# Substitutions in a nanobody against a bacterial HotDog ACOT-type domain-containing protein

Target sequence: MEPIVSVTQHLVKSEDLNHHGTLYAGRTAEWFVEAGFIATAKVVPPEQIVCLQIHGMSFTSPVRRGEIVTFKGKVILTGKSRLITFVEMSASDRPVVKGFITFVNVNAEGKPLPHGVTIEPVTPEDIALQEEARKL

Starting nanobody, numbered sequentially along the chain: QVQLQESGGGLVQAGGSLRLSCKASGITFPFFFTTWYRQAPGKERELVALITSSGTTLTVDSVKGRFTISRDNVQNTVYLEMNNLKPEDTAVYYCNAKQFGAVESYWGQGTQVTVSS

Predicted structure:
């Protein structure tokens, strides 16, 4: 299947801020993982999804109260039971965070379960992302 | 002890509305993501909608614009508002709750929704 883009958004509120008045990194990480989870839930049942690894997050600029953050997520590479999801976040259209998350499709006992999904990227950007994901 | 209790199912005419409830004890929304599934006779259980711990939602295309998932943290209850019901919506509806890092999830007993033409 071709990659399916999932979009989620959050308004940055006072409760989301650190003591410096910018978006708390922990809140960003929560939203980042949830965005990856939602994108992955479009290809496998959500109760079968376990997060195995967040491959890193680099924060390139602060985000302020009142900004709208937009997360885009998509499953970009699969193994037998694994799904590697790419997530990127922007604030007011400027890129802020991106990274890969590995999820696993599991049965009721938590053992890896084959999902039968294959991702076939068609755009140059998605092809490059898939090649990057293969190195994880 | 974790328990999920669905309610609000029943028989309704096509075009009608129902609101399903999933009330939890032993867990506290929003610490879990909560999913509504449905299963029609002879069919596989299928996803309908989910709500994450932060309140972000996903609704499948077949019910988009007709069904809405929401959460009331005071009543510790997740809802599925179902509008413009069709005979193909007839199924047993189940709620499921799970944390991201957990292997185990919790299921309700299911509530029957029957839509007559």
């Amino acid at each position: 299947m071709e990659p399916i883009v999932s979009v989620t958004q959050h308004l940055v509120k006072s409760e989301d801020l650190n003591h410096h008045g910018t978006l708390y990194a922990g809140r960003t990480a929560e939203w980042f993982v949830e965005a990856g989870f939602i994108a992955t839930a479009k290809v496998v049942p959500p109760e079968q999804i376990v997060c195995l690894q967040i491959h890193g997050m680099s924060f390139t600029s602060p985000v302020r109260r009142g900004e709208i953050v937009t997360f885009k997520g998509k499953v970009i590479l699969t193994g037998k039971s694994r799904l590697i999801t790419f997530v990127e976040m922007s604030a007011s259209d400027r890129p802020v965070v991106k990274g890969f998350i590995t999820f696993v499709n599991v049965n009721a006992e938590g053992k890896p379960l084959p999902h039968g999904v294959t991702i076939e990227p068609v755009t140059p950007e998605d092809i490059a992302l898939q090649e990057e994901a293969r190195k994880l | 002890q974790v328990q999920l209790q669905e309610s609000g199912g029943g028989l309704v005419q096509a075009g009608g509305s129902l609101r399903l409830s999933c009330k939890a004890s032993g867990i506290t929304f929003p610490f879990f993501f909560t999913t509504w599934y449905r299963q029609a006779p002879g069919k596989e259980r299928e996803l309908v909608a989910l709500i994450t711990s932060s309140g972000t939602t996903l609704t499948v295309d077949s019910v988009k614009g007709r069904f809405t998932i929401s959460r009331d943290n005071v009543q510790n209850t997740v809802y599925l508002e179902m509008n413009n019901l069709k005979p193909e919506d007839t199924a047993v509806y189940y709620c499921n709750a799970k944390q991201f890092g957990a292997v185990e999830s919790y299921w309700g007993q299911g509530t029957q929704v029957t839509v007559s033409s």

All structures and outcomes here are computed, and none has been checked by experiment.

## L50→Q / K98→I

The starting design, our first baseline, has no reliable pose, so its residues have no known contacts. What happens when the binder's CDR2 gains a polar amide and its CDR3 trades a positive charge for a hydrocarbon?

Result: The candidate scores below the baseline. Its placement is also uncertain, leaving no contacts to explain why.

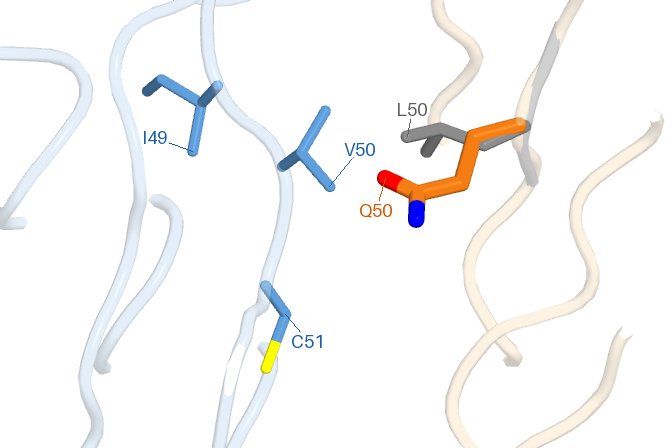
L50→Q near target I49, V50 and C51, with the old binder laid onto the new pose (old side chain gray, new orange, target blue). Dashes in these pictures mark polar contacts in a single prediction; the discussion ignores those that don't recur across predictions.

## F33→L / L50→M / T56→R

None of these binder positions has an established partner. How do an aliphatic side chain in CDR1 and two longer ones in CDR2, one positively charged, fare?

Result: The combination is predicted to be harmful. The pose remains unresolved, and no substitution can be singled out.

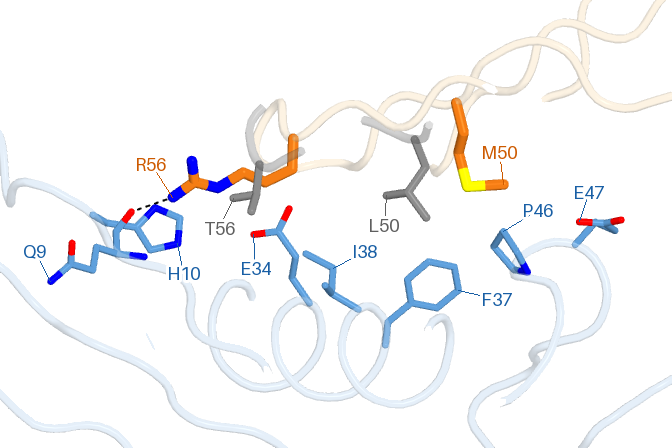
T56→R and L50→M with target residues including H10, E34, F37 and P46.

## T57→I

Isoleucine keeps threonine's branching but lacks its hydroxyl. Does that suit this CDR2 position?

Result: On its own, it is expected to hurt. No dependable interface emerges to suggest a cause.

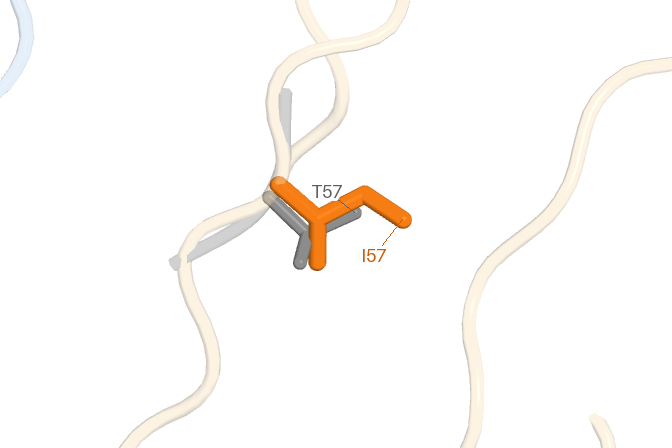
T57→I, with no target residue close enough to be drawn.

## T56→V

Valine has nearly threonine's shape, with a methyl replacing the hydroxyl. What does that exchange do in CDR2?

Result: It scores below the baseline. The hydroxyl may matter, but the model cannot place either binder reliably.

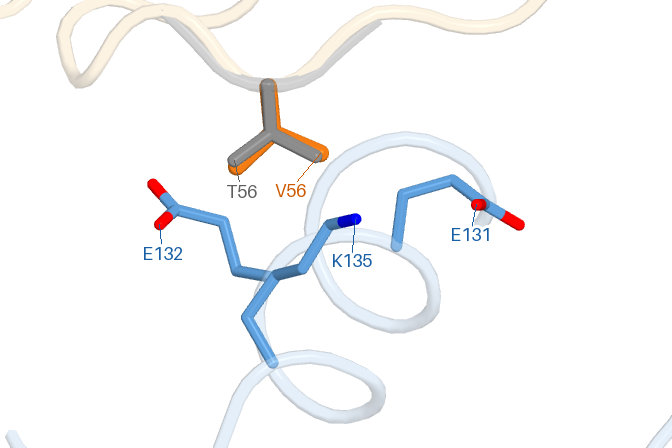
T56→V near target E131, E132 and K135, with the old binder laid onto the new pose.

## S53→E / K98→R

CDR2 gains a negative charge, while CDR3 keeps its positive charge in a broader group. Which way does the prediction move?

Result: The pair is expected to hurt, and the binder's position is still undetermined.

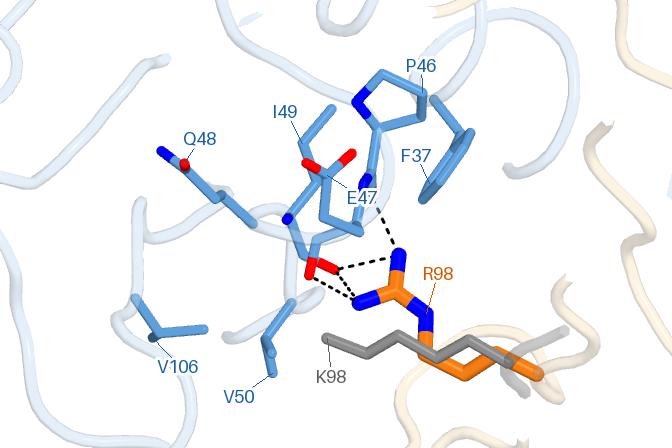
K98→R with target residues including P46, E47 and I49.

## F33→Y

Tyrosine adds a hydroxyl to this CDR1 ring. How does the extra polarity fare?

Result: The substitution is predicted to be harmful, with no trustworthy contacts to account for it.

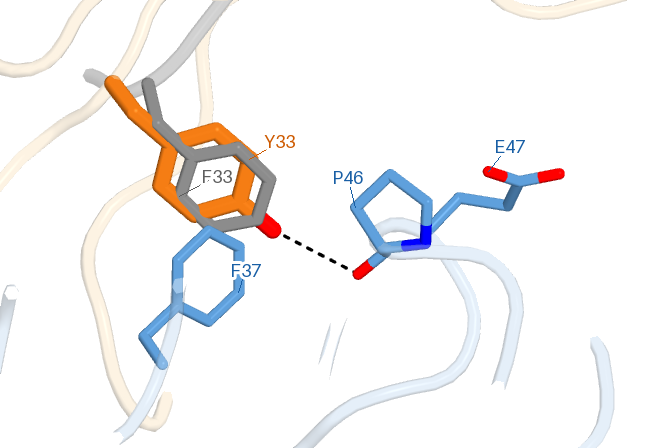
F33→Y with target F37, P46 and E47.

## L50→N / L58→V / F100→L

Three hydrophobic binder side chains shrink, and the first turns polar. What follows from this loss of bulk in CDR2 and CDR3?

Result: This candidate scores below the baseline and, like it, finds no convincing pose.

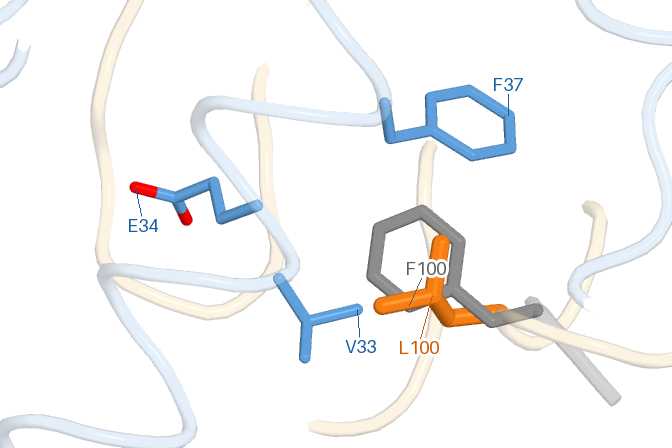
F100→L with target V33, E34 and F37.

## S53→D / T56→I

Two CDR2 hydroxyls give way to an acid and a hydrocarbon. Will that help or hurt?

Result: It is expected to hurt. Docking stays uncertain, so the starting design remains the baseline.

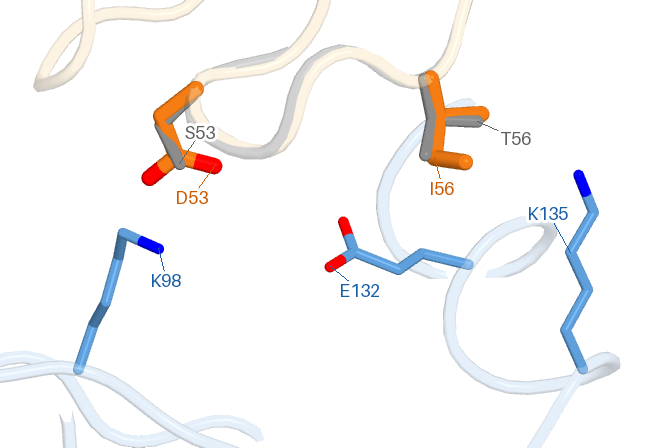
T56→I and S53→D near target K98, E132 and K135, with the old binder laid onto the new pose.

## F29→L / T56→S / K98→R

CDR1 loses a ring, CDR2 loses a methyl, and CDR3 takes arginine. How do these conservative substitutions fare at positions with no known partners?

Result: The candidate scores far above the baseline and replaces it, now with a credible pose. Binder S56 hydrogen-bonds to target H10. Binder R98 rests against target E47 and hydrogen-bonds to the backbone of target P46 and I49, while binder L29 makes no lasting contact.

A small hydroxyl side chain plausibly fits beside the histidine, but the credit cannot be divided. Arginine at binder position 98 did not produce a reliable pose when paired with S53→E.

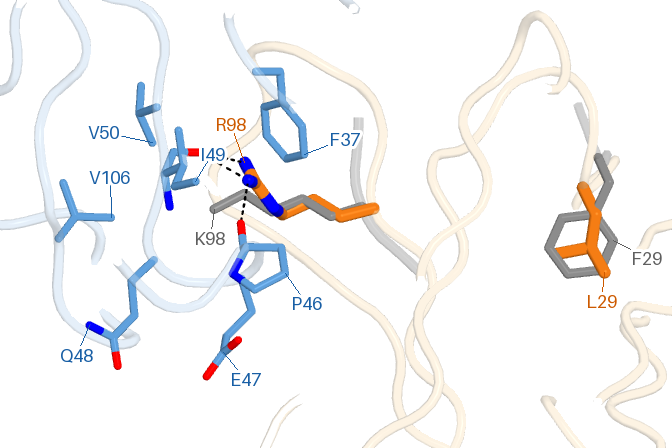
K98→R and F29→L with target residues including P46, E47 and I49.

## T52→N / S53→K / F100→Q

Binder T52 hydrogen-bonds to target E34 and packs against it and I38, while binder S53 grazes target E30 and E34. Binder F100 lies against target V33, F37, C51 and F103. What do two amides and a lysine do here?

Result: They are predicted to be very harmful, and the pose becomes unreliable. Glutamine is probably a poor match for the hydrophobic patch, though disturbing the bond to target E34 could also contribute.

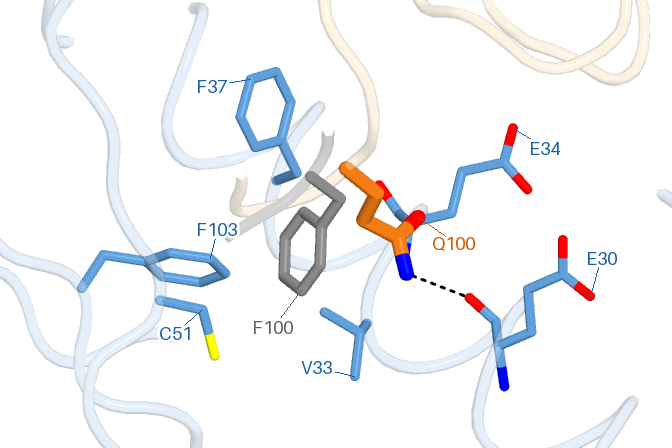
F100→Q with target residues including V33, F37, C51 and F103.

## F33→L / L50→I / S56→N / L58→F

Binder F33 packs against target E34 and F37, and binder L50 against target P46. Binder S56 bonds to target H10, and binder L58 meets target A41 and K42. How does the interface respond to reshaping all four?

Result: The candidate scores far below the baseline, with no dependable placement. These contacts may depend on shape as well as polarity, but no single position can be blamed.

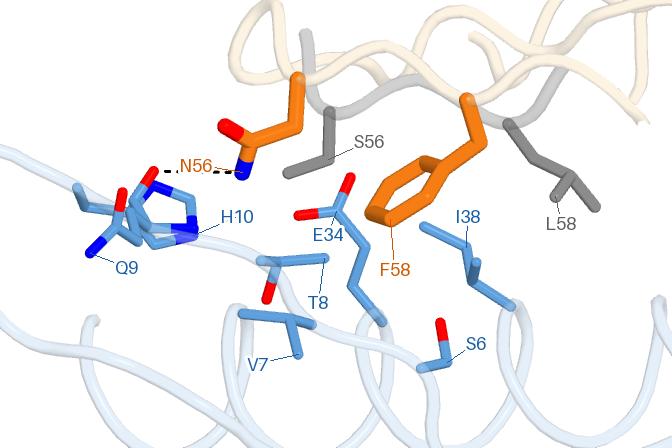
S56→N and L58→F with target residues including T8, H10, E34 and I38.

## F31→L / T35→S / S53→R / T57→I

Binder F31 has no stable target contact. Binder T35 only brushes target P46, binder S53 target E30 and E34, and binder T57 target I38. What comes of changing these peripheral positions?

Result: The set is predicted to be helpful and becomes the baseline. Binder R53 forms a salt bridge with target E30, the other three make no steady contact, and binder framework residue Y37 loses its packing on target P46.

Charge pairing may contribute, but it is not tested alone. T57→I, unfavorable by itself in the starting design, is carried along.

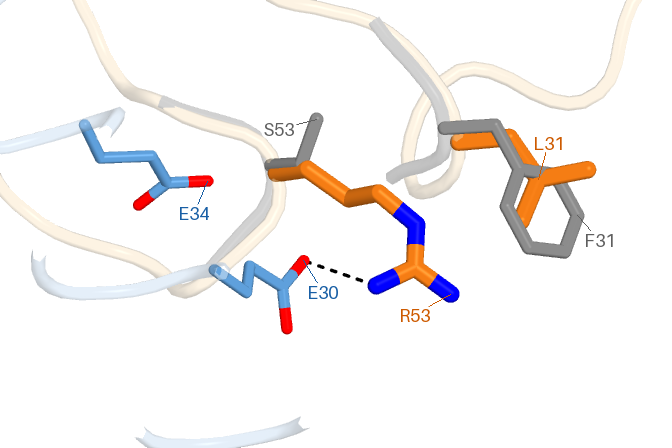
S53→R and F31→L with target E30 and E34.

## F33→W / S54→P

Binder F33 sits against target E34 and F37, and binder S54 hydrogen-bonds to target E34 through both backbone and side chain. How do a larger ring and a proline fare?

Result: The pair is expected to hurt badly, and the model no longer settles on a pose. Proline has neither a hydroxyl nor a backbone NH to offer the glutamate, a likely cause. Tryptophan may also crowd the site.

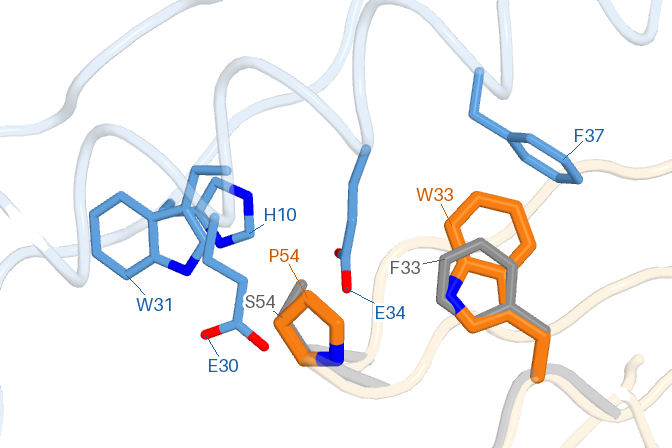
F33→W and S54→P laid onto the earlier design's pose, with target residues including E34 and F37.

## R98→K

Binder R98 hydrogen-bonds to the backbone of target P46 and I49. What does restoring the original lysine do?

Result: This candidate scores above the baseline and takes its place. Binder K98 packs against target E47 without those bonds. In the binder's framework, Y37 regains target P46 and W107 now meets target E47. The slimmer lysine may let the framework settle closer, outweighing the lost bonds.

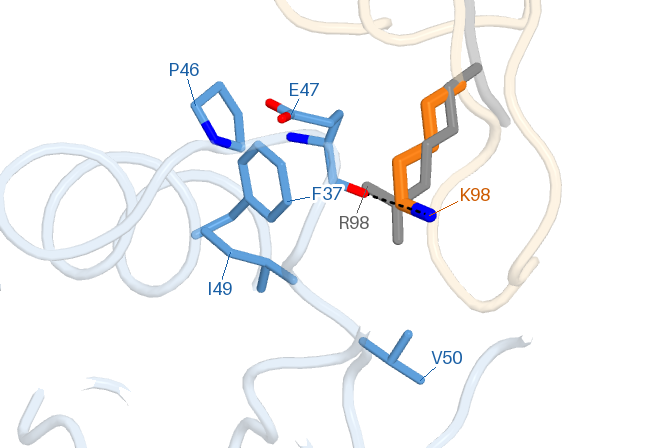
R98→K with target residues including P46, E47 and I49.

## R53→S / F100→W

Binder R53 has a salt bridge to target E30 and a backbone hydrogen bond to target E34. Binder F100 covers target V33, F37, C51 and F103. What happens when the first shrinks and the second grows?

Result: Together they are expected to help, and both join the baseline. Binder S53 only skims the two glutamates. Binder W100 loses target F103, keeps the other three partners and adds a backbone-to-backbone hydrogen bond with target C51. Binder K98 gains a bond to the backbone of target I49.

The larger ring may seat CDR3 better along this strand, though its effect is not isolated. The salt bridge appears dispensable.

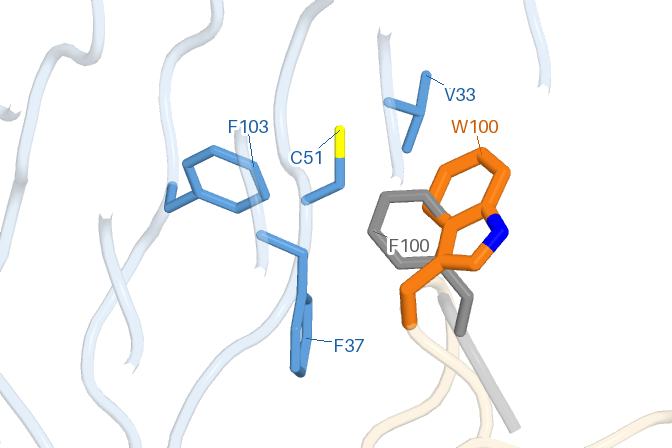
F100→W with target V33, F37, C51 and F103.

## T52→H / S54→K / K98→I / V103→T

Binder T52 and S54 both hydrogen-bond to target E34. Binder K98 packs against target E47 and I49 and bonds to the latter's backbone, while binder V103 touches target G110. How does new chemistry at all four fare?

Result: It is predicted to be strongly harmful, leaving the pose in doubt. Removing both hydroxyls beside target E34 and the amine near target I49 probably strips away several polar anchors at once.

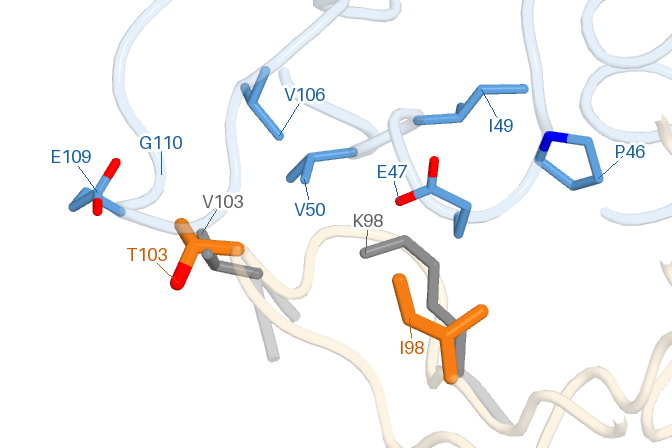
K98→I and V103→T laid onto the earlier design's pose, with target residues including E47, I49 and G110.

## K98→R / W100→F / A102→S / V103→I

Binder K98 engages target E47 and I49, and binder W100 holds the patch around target C51. Binder A102 lightly touches target I49 and V50, and binder V103 meets target G110. What do four modest CDR3 substitutions do?

Result: The candidate scores below the baseline, which stays. Binder R98 bonds to the backbone of target E47 and I49. Binder F100 reaches target F103 but lacks the backbone bond to target C51. Binder S102 grazes target V50, and binder I103 still meets target G110.

The drop is consistent with a preference for binder K98 and W100, though the other substitutions may share the blame.

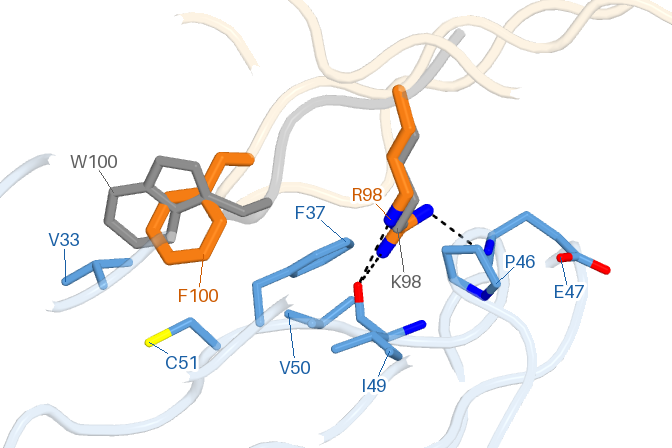
W100→F and K98→R with target residues including F37, E47, I49 and C51.

## The resulting design and what the target favors

The best design comes from the R53→S / F100→W candidate: QVQLQESGGGLVQAGGSLRLSCKASGITLPLFFTSWYRQAPGKERELVALITSSGSILTVDSVKGRFTISRDNVQNTVYLEMNNLKPEDTAVYYCNAKQWGAVESYWGQGTQVTVSS

Relative to the start it carries F29→L / F31→L / T35→S / T56→S / T57→I / F100→W. It scores far above that design, with a confidently modelled interface.

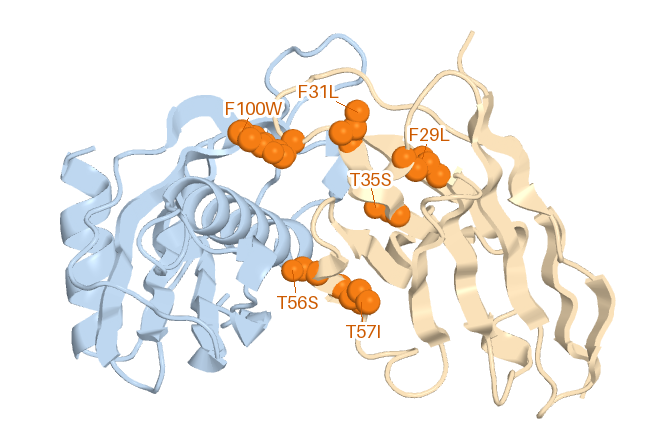
The whole final complex, target pale blue and binder pale orange, with side chains that differ from the start as orange spheres.

The predictions favor small hydroxyl side chains in the binder's CDR2: T52 and S54 for target E34, and S56 for target H10. They also favor aromatic cover for the hydrophobic patch, with binder F33 on target F37, and binder W100 on target V33, F37 and C51. At binder position 98, lysine beside target E47 and I49 is preferred to arginine, the only gain traced to a single substitution.

Nonpolar packing completes the modelled interface. Binder Y37, L47 and L50 meet target P46, binder W107 meets target E47, binder L58 lies on target A41 and K42, and binder V103 touches target G110.

The predictions argue against proline or bulkier residues in place of the hydroxyls facing target E34, glutamine on the hydrophobic patch, isoleucine at binder position 98, and replacing binder F33. Most of these warnings rest on substitutions made together, so they are firmer for the combinations than for any one residue.